# Designing a minibinder against an unannotated Actinomycetes protein

The target is an unannotated protein from an Actinomycetes bacterium, possibly a single domain of it. The site comprises an exposed strand, neighbouring loops and several helices, and the binder is a 78-residue miniprotein.

Target sequence: MGPHHLDTDHPWHQVERGEISFAQCREMTQQLLAQAGVTPPARSPKESTSARSSFAFELNDDMVAFIHDLRSADIPTAILTNNVREFRQWWWPLLDFDALFTTIVDSHEVGMRKPDPAIYHLTLDRLGVSAARAAFLDDLHANVVAASAVGLHGIHVEPDSMPAIQHARTLAGLA

Starting binder: SMELLHEELLGTFKNGDKLYVSNYKKGKRYYVIVRIKNEKGEVVAEASDSYVPTLMKPYATMEEIIDVALEAIKKYNQ

Here is the predicted structure of the unmutated complex.
Amino acid sequence: MGPHHLDTDHPWHQVERGEISFAQCREMTQQLLAQAGVTPPARSPKESTSARSSFAFELNDDMVAFIHDLRSADIPTAILTNNVREFRQWWWPLLDFDALFTTIVDSHEVGMRKPDPAIYHLTLDRLGVSAARAAFLDDLHANVVAASAVGLHGIHVEPDSMPAIQHARTLAGLA
Amino acid sequence: SMELLHEELLGTFKNGDKLYVSNYKKGKRYYVIVRIKNEKGEVVAEASDSYVPTLMKPYATMEEIIDVALEAIKKYNQ
Repeated sequence: MGPHHLDTDHPWHQVERGEISFAQCREMTQQLLAQAGVTPPARSPKESTSARSSFAFELNDDMVAFIHDLRSADIPTAILTNNVREFRQWWWPLLDFDALFTTIVDSHEVGMRKPDPAIYHLTLDRLGVSAARAAFLDDLHANVVAASAVGLHGIHVEPDSMPAIQHARTLAGLA
Repeated sequence: SMELLHEELLGTFKNGDKLYVSNYKKGKRYYVIVRIKNEKGEVVAEASDSYVPTLMKPYATMEEIIDVALEAIKKYNQ
């Protein structure tokens, strides 16, 4: 699967762009399973309202600590996330996002998702910085490559996020 | 050792075999594992994928779940 398949007509990509609802995406995926001979359970599984669902969110504590360091140094920060409307209520309580981030770019709100170049440009415009003065950290290689192609300093985050954090700290002039 | 975060029945085949999704964590890495189990509870096919979140991410996206499920089903039917 090449970079052009990473922003596609896949139902999940459609919901991340805000083109369909989570419920519509679930219906489409249930139809795919039915075509493969799988009948869903007689009663609905508990929706994403359960803390134990596949859609529950956890934080990367090392990255949270780094964000606090950036804000303490008065360095602008942004979130650029591929996400869905229905999930906002699950992750929004995890941090004081309004205090920690200059802007939050959520794919479903803007009709675009990573790695579409347009979403990186929108994020830079809202953050008020040029690409050459911004770093972009992401765990997905294709998203990092796309950011670099736009002119940002792309940094791939691996299972141990500390090397990526240190790289970003160096670019930001922090110890 | 992997920590089980969540497990859910996705559906049942005509013959009674069952398709499950399980979410695990090992260190900073999150896994989605889809298993097909027969009536005795034995795993007869499985597939998996994994990722590392930058700041935050769900245990698995619907894209990850369905893609891994279809791969497990492909193996099951071989």

All structures and effects described here come from computational prediction and may not reflect real binding. Each candidate is made from, and compared with, the best design so far, called the parent. Mutations are always in the binder, and target residues are labelled as such.

## Phe13Leu + Tyr59Leu + Leu70Tyr

Phe13 rests on target Val38, and Leu70 grazes target Ala36. Tyr59 pairs its backbone with target Ser54 and Ala56 and hydrogen-bonds to target Glu58.

The binder is now predicted to bind more readily, and this candidate becomes the parent. Leu13 and Leu59 retain the Val38 contact and the backbone pairing, respectively. Tyr70 covers target Ala36 and hydrogen-bonds to the backbone of target Leu32. The longer reach may help, but no mutation is tested alone.

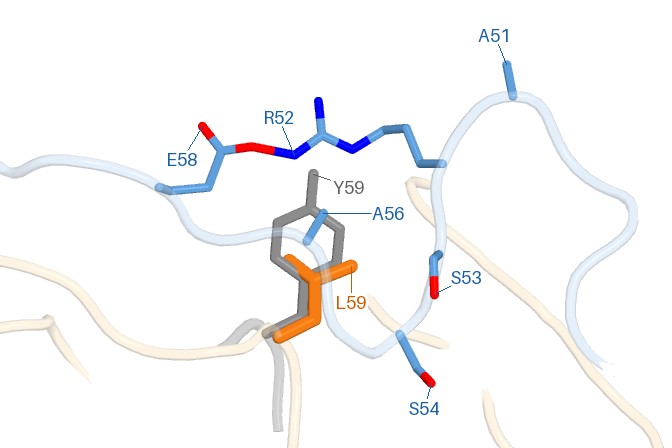
Tyr59Leu near target Ser54, Ala56 and Glu58, with the old side chain gray, the new one orange and target residues blue. Throughout, dashed lines are the polar contacts of just the one model drawn; only those that persist from model to model count as bonds in the text.

## Tyr30Trp + Ala69Val

Tyr30 lies against target Glu58, while Ala69 only brushes target Leu33.

Predicted binding deteriorates, so the parent stays. Trp30 keeps the contact and Val69 packs on target Leu33, but Tyr70 loses its hydrogen bond. The extra bulk may nudge the binder's helix.

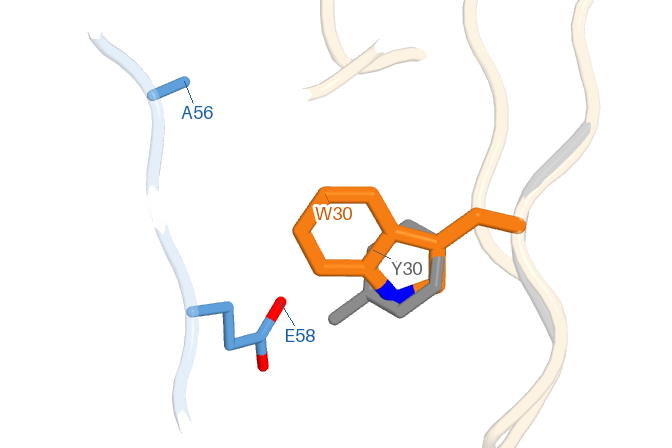
Tyr30Trp beside target Ala56 and Glu58.

## Leu10Asn + Leu13Glu

Leu10 sits loosely along target Val38 to Pro41, and Leu13 packs on target Val38.

In the model, this looks like a large step backward, and it is dropped. Both new residues make only glancing contact. Polar groups probably suit this mostly nonpolar loop poorly.

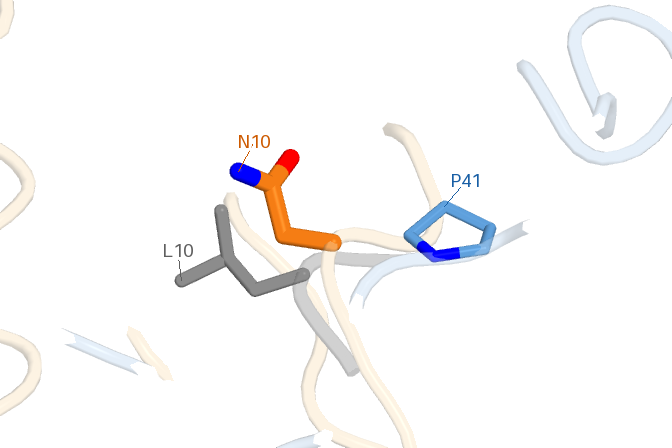
Leu10Asn beside target Pro41.

## Leu19Tyr + Leu55Val

Leu19 touches target Val38. Leu55 fills a hydrophobic pocket lined by target Met63, Ile67 and Ile79.

Against the parent, the pair likely loses heavily on binding and is discarded. Tyr19 still touches target Val38, but of the pocket residues Val55 reaches only Ile79. An underfilled pocket is a plausible cause, though tyrosine's bulk may contribute.

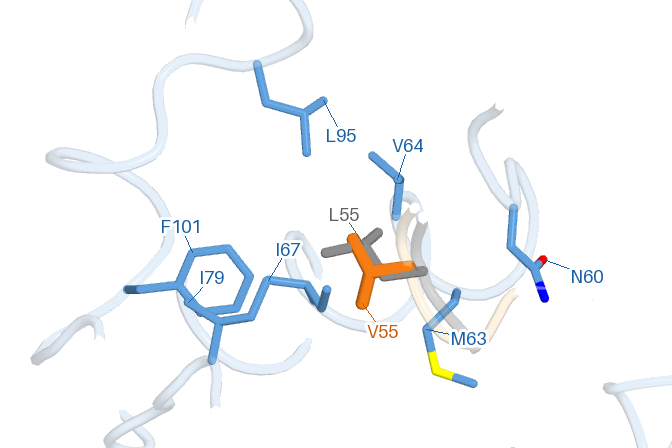
Leu55Val among target Met63, Ile67 and Ile79.

## Pro53Met + Lys57Arg

The backbone of Pro53 hydrogen-bonds to target Asn60, while Lys57 barely meets target Ala56 to Glu58.

The binder is expected to engage the target more readily, making this the new parent. Met53 keeps the bond and adds packing on target Glu58 and Leu59, and Arg57 pairs its backbone with target Glu58. Removing the rigid proline may let this segment settle along the target strand, though either mutation could be responsible.

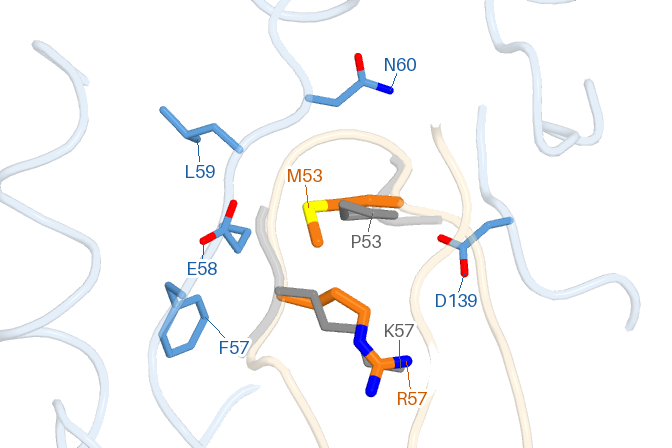
Pro53Met + Lys57Arg along target Phe57, Glu58, Leu59 and Asn60.

## Asn23Tyr + Lys28Arg + Thr61Leu

Asn23 hydrogen-bonds to target Ser54, Lys28 forms a salt bridge with target Asp62, and Thr61 packs on target Trp12.

Modelled binding weakens, and the parent is kept. Arg28 preserves the bridge and adds a hydrogen bond to target Asn60, but Tyr23 has no stable partner and Leu61 barely reaches target Trp12. These losses seem to outweigh the gain.

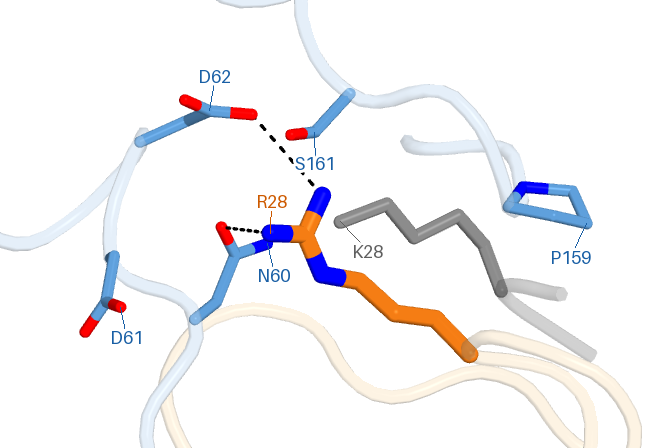
Lys28Arg near target Asn60, Asp62 and Pro159.

## Leu19Ala + Leu59Met

Leu19 contacts target Val38, while Leu59 pairs its backbone with target Ser54 and Ala56.

The prediction looks like a wash, leaving the parent in place. Ala19 nearly loses its contact, and Met59 only packs on target Ser54. New polar bonds from Lys25 and Tyr30 to target Glu58 may compensate.

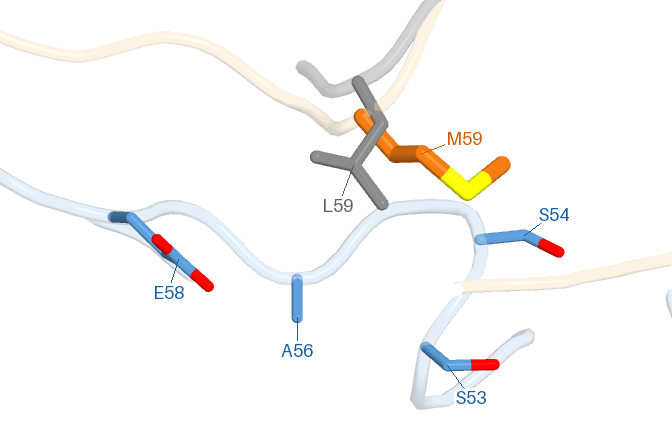
Leu59Met near target Ser54, Ala56 and Glu58.

## Pro58Gly + Leu59Tyr

Pro58 nestles against target Phe55, Phe57 and Phe87, next to the backbone bonds of Leu59.

This candidate likely ties on predicted binding and is not adopted. Gly58 gives up the aromatic packing, while Tyr59 lies on target Ser54 to Ala56 without the backbone pairing. The tyrosine may replace some of the lost surface.

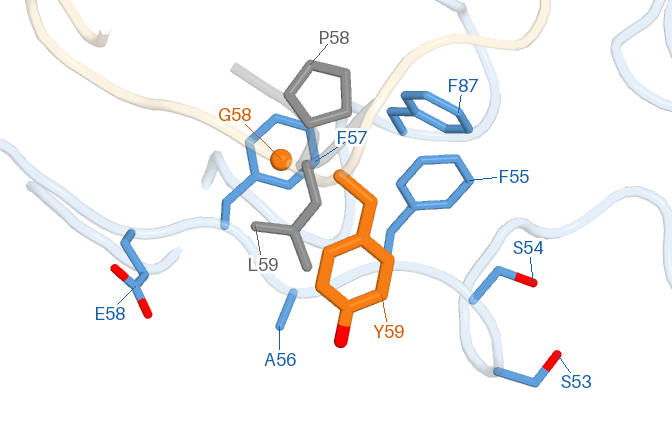
Pro58Gly + Leu59Tyr near target Phe55, Ala56, Phe57 and Phe87.

## Met56His + Pro58Tyr

Met56 packs on target Trp91 and Phe97, and Pro58 on the nearby target phenylalanines.

The binder is predicted to bind far less readily, so neither is kept. His56 touches target Phe57 and Trp91 but misses Phe97, Tyr58 loses target Phe55, and Ala60 loses its backbone bond to target Ser54. A polar histidine may suit this aromatic cluster poorly, and tyrosine may crowd it.

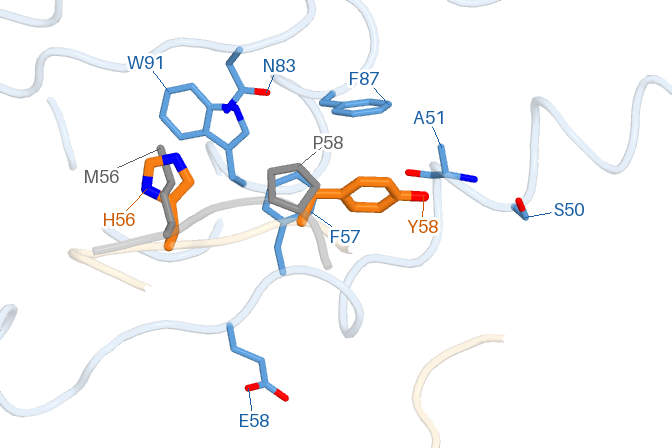
Met56His + Pro58Tyr near target Phe57, Phe87 and Trp91.

## Val52Ile + Glu63Ala

Val52 touches target Asp139, Glu158 and Pro159. Glu63 packs on target His10, Trp12 and His13, hydrogen-bonding to the last.

Computed binding declines, and the parent stands. Ile52 keeps the same partners, whereas Ala63 retains only target Trp12. Losing the histidine contacts is the likelier cost.

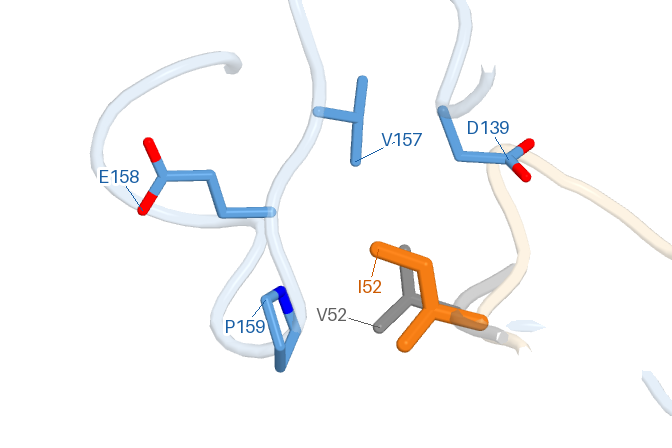
Val52Ile beside target Asp139, Glu158 and Pro159.

## Glu8Lys + Tyr30Gln + Ala60Leu

Glu8 skims target Ser53 and Ser54, Tyr30 rests on target Glu58, and Ala60 bonds to target Ser54 through the backbone.

The modelled mutant looks like a step backward and is set aside. Lys8 and Gln30 make little contact. Leu60 keeps the backbone bond, but Asn23 loses hold of target Ser54. Crowding there, or loss of the tyrosine ring, could explain the decline.

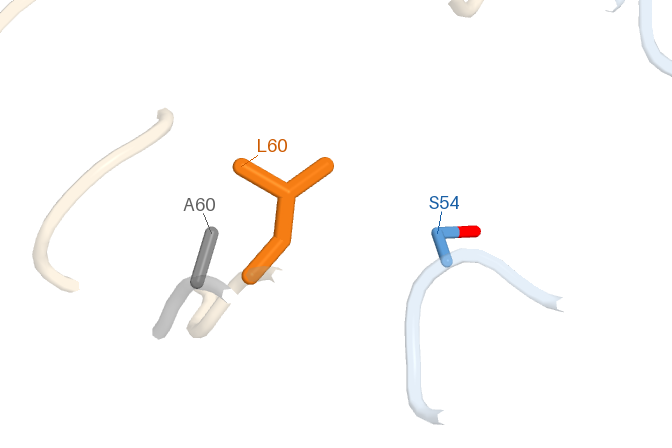
Ala60Leu beside target Ser54.

## Leu10Phe + Asn23Gln + Thr61Val

Leu10 lightly touches target Val38 to Pro41, Asn23 bonds to target Ser54, and Thr61 meets target Trp12.

The parent is expected to bind better and is retained. Val61 gains packing on target Phe22, Phe55 and Phe87, but Phe10 stays loose and Gln23 finds no lasting contact. Like tyrosine earlier, glutamine may be too long for position 23.

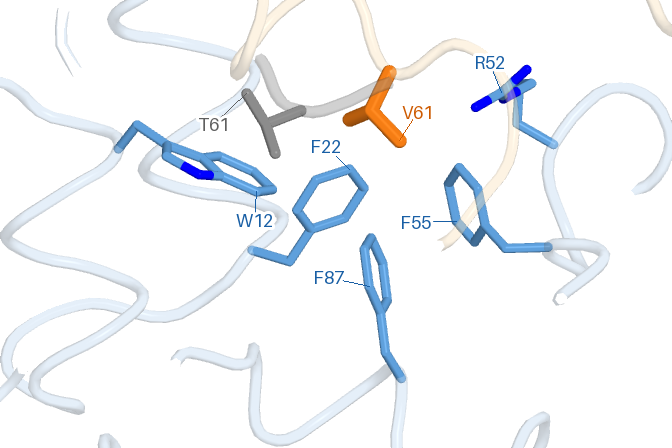
Thr61Val near target Trp12, Phe22, Phe55 and Phe87, with the old binder laid onto the new pose.

## Leu13Ile + Tyr70Leu

Leu13 packs on target Val38. Tyr70 covers target Leu32 and Ala36 and bonds to the former's backbone.

The binder is predicted to bind about as before, so the parent remains. Both new side chains touch the target only lightly. This suggests that the Tyr70 hydrogen bond is dispensable and that position 13 tolerates different hydrophobic shapes.

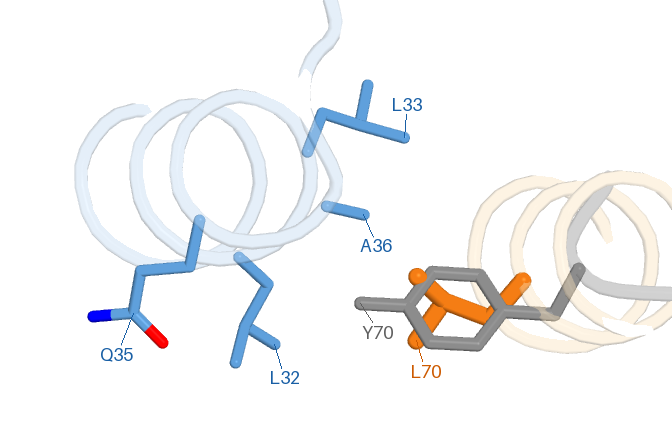
Leu13Ile's companion mutation Tyr70Leu, near target Leu32, Leu33 and Ala36.

## Leu19Met + Ile66Leu

Leu19 sits on target Val38, and Ile66 on target Thr29 and Leu33.

Predicted binding improves, and this becomes the parent. Met19 keeps its contact, while Leu66 adds target Leu32, which Tyr70 releases. Lys25 and Tyr30 gain polar bonds to target Glu58. Leucine may fit better between the helices, though its effect is not isolated.

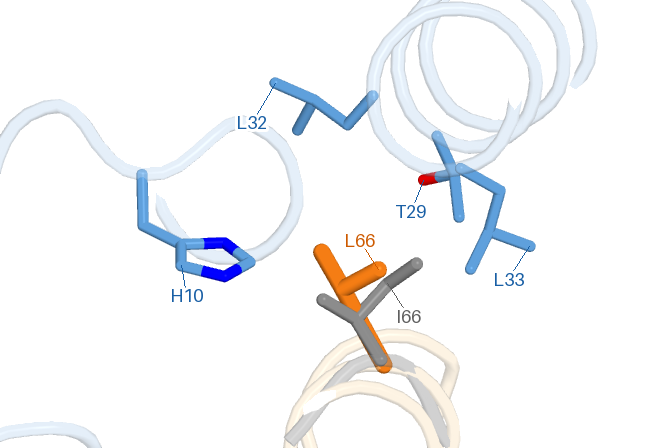
Ile66Leu against target Thr29, Leu32 and Leu33.

## Lys25Met + Arg57Ala + Ala60Leu

Lys25 forms a salt bridge with target Glu58. The backbones of Arg57 and Ala60 pair with target Glu58 and Ser54, respectively.

The prediction shows a major setback, and the candidate is dropped. Both backbone bonds survive, but Met25 loses contact and Tyr30 stops hydrogen-bonding to target Glu58. Removing positive charge near this glutamate probably hurts, and Leu60 may add to the cost.

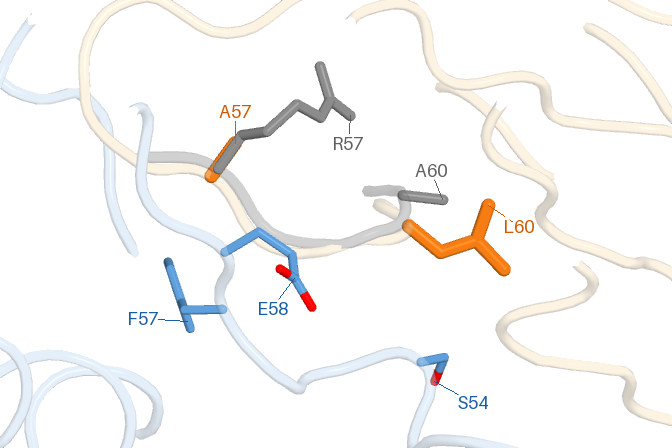
Arg57Ala + Ala60Leu near target Ser54, Phe57 and Glu58.

## Gly11Asn + Thr54Leu + Met62Tyr

Gly11 skims target Val38 to Pro41. Thr54 hydrogen-bonds to target Asn60 and Asp139, and Met62 lies among target Trp12, Phe22, Cys25, Arg26 and Phe55.

This trio likely loses on modelled binding and is not carried forward. Asn11 bonds to target Gln30 and Thr39, and Tyr62 adds target Thr29. However, Leu54 loses the bonds to target Asp139. Setting a nonpolar side chain against that carboxylate may cancel the gains.

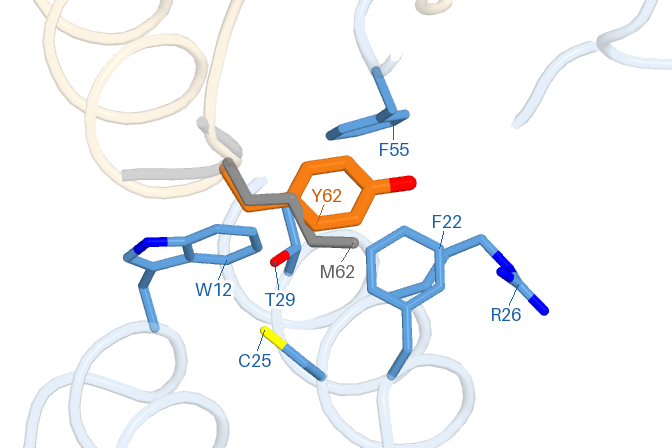
Met62Tyr among target Trp12, Phe22, Cys25, Arg26, Thr29 and Phe55.

## Met19Phe + Asp67Arg

Met19 contacts target Val38, while Asp67 touches target Met1 and hydrogen-bonds to target His4.

The binder is expected to bind less readily, so the parent holds. Phe19 keeps its contact, but Arg67 has no steady partner and Glu63 lets go of target His13. This histidine-rich patch appears to prefer acidic partners.

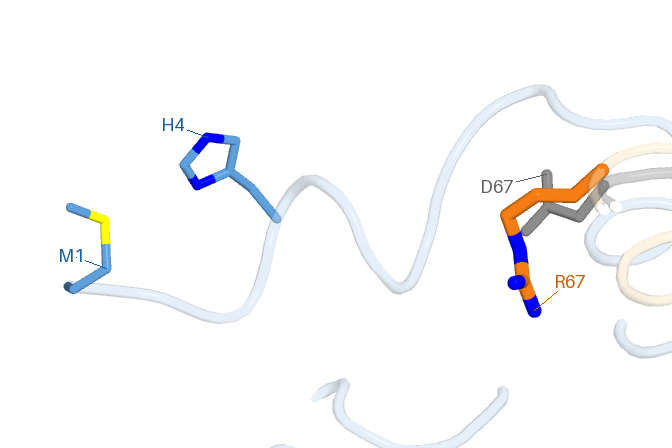
Asp67Arg near target Met1 and His4.

## Leu10Asp + Leu55Lys

Leu10 borders target Val38 to Pro41, and Leu55 occupies the pocket at target Met63, Ile67 and Ile79.

Predicted binding falls sharply, and the candidate is discarded. The pose shifts, with Lys55 leaving the pocket for a salt bridge to target Asp139, near the like charge of target Lys114. Asp10 remains peripheral. The pocket probably cannot accommodate a charge, though both mutations remove hydrophobic surface.

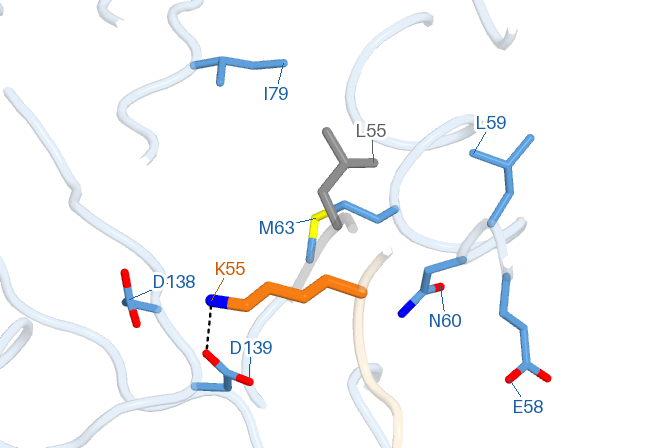
Leu55Lys near target Met63, Ile79 and Asp139.

## Final design and target preferences

The best design carries Phe13Leu + Leu19Met + Pro53Met + Lys57Arg + Tyr59Leu + Ile66Leu + Leu70Tyr. It is predicted to bind far better than the starting binder, with a confidently modelled interface.

Final binder: SMELLHEELLGTLKNGDKMYVSNYKKGKRYYVIVRIKNEKGEVVAEASDSYVMTLMRPLATMEEILDVAYEAIKKYNQ

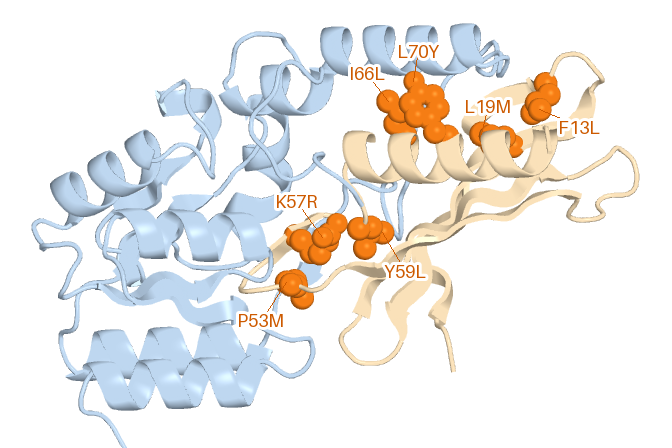
The final complex, with the target pale blue, the binder pale orange and side chains that differ from the start as orange spheres.

The predictions favor an interface centred on binder residues 53 to 60, with backbone bonds to target Ser54, Ala56, Glu58 and Asn60. Within that segment they favor Thr54 against target Asp139, leucine at 55 to fill the pocket, methionine at 56 among the target's aromatics, and small residues at 58 and 60. Position 59 is more tolerant.

Around this core, the favored designs have hydrophobic residues at 10, 13, 62 and 66 and a short polar Asn23. They also place Lys25, Tyr30 and Arg57 near target Glu58, and acidic residues at 63 and 67 facing the target's histidines.

Because mutations come in groups, these preferences are inferences. The predictions argue against shortening or charging Leu55, polar residues at 10 and 13, aromatics at 19, and trading existing polar bonds for extra bulk.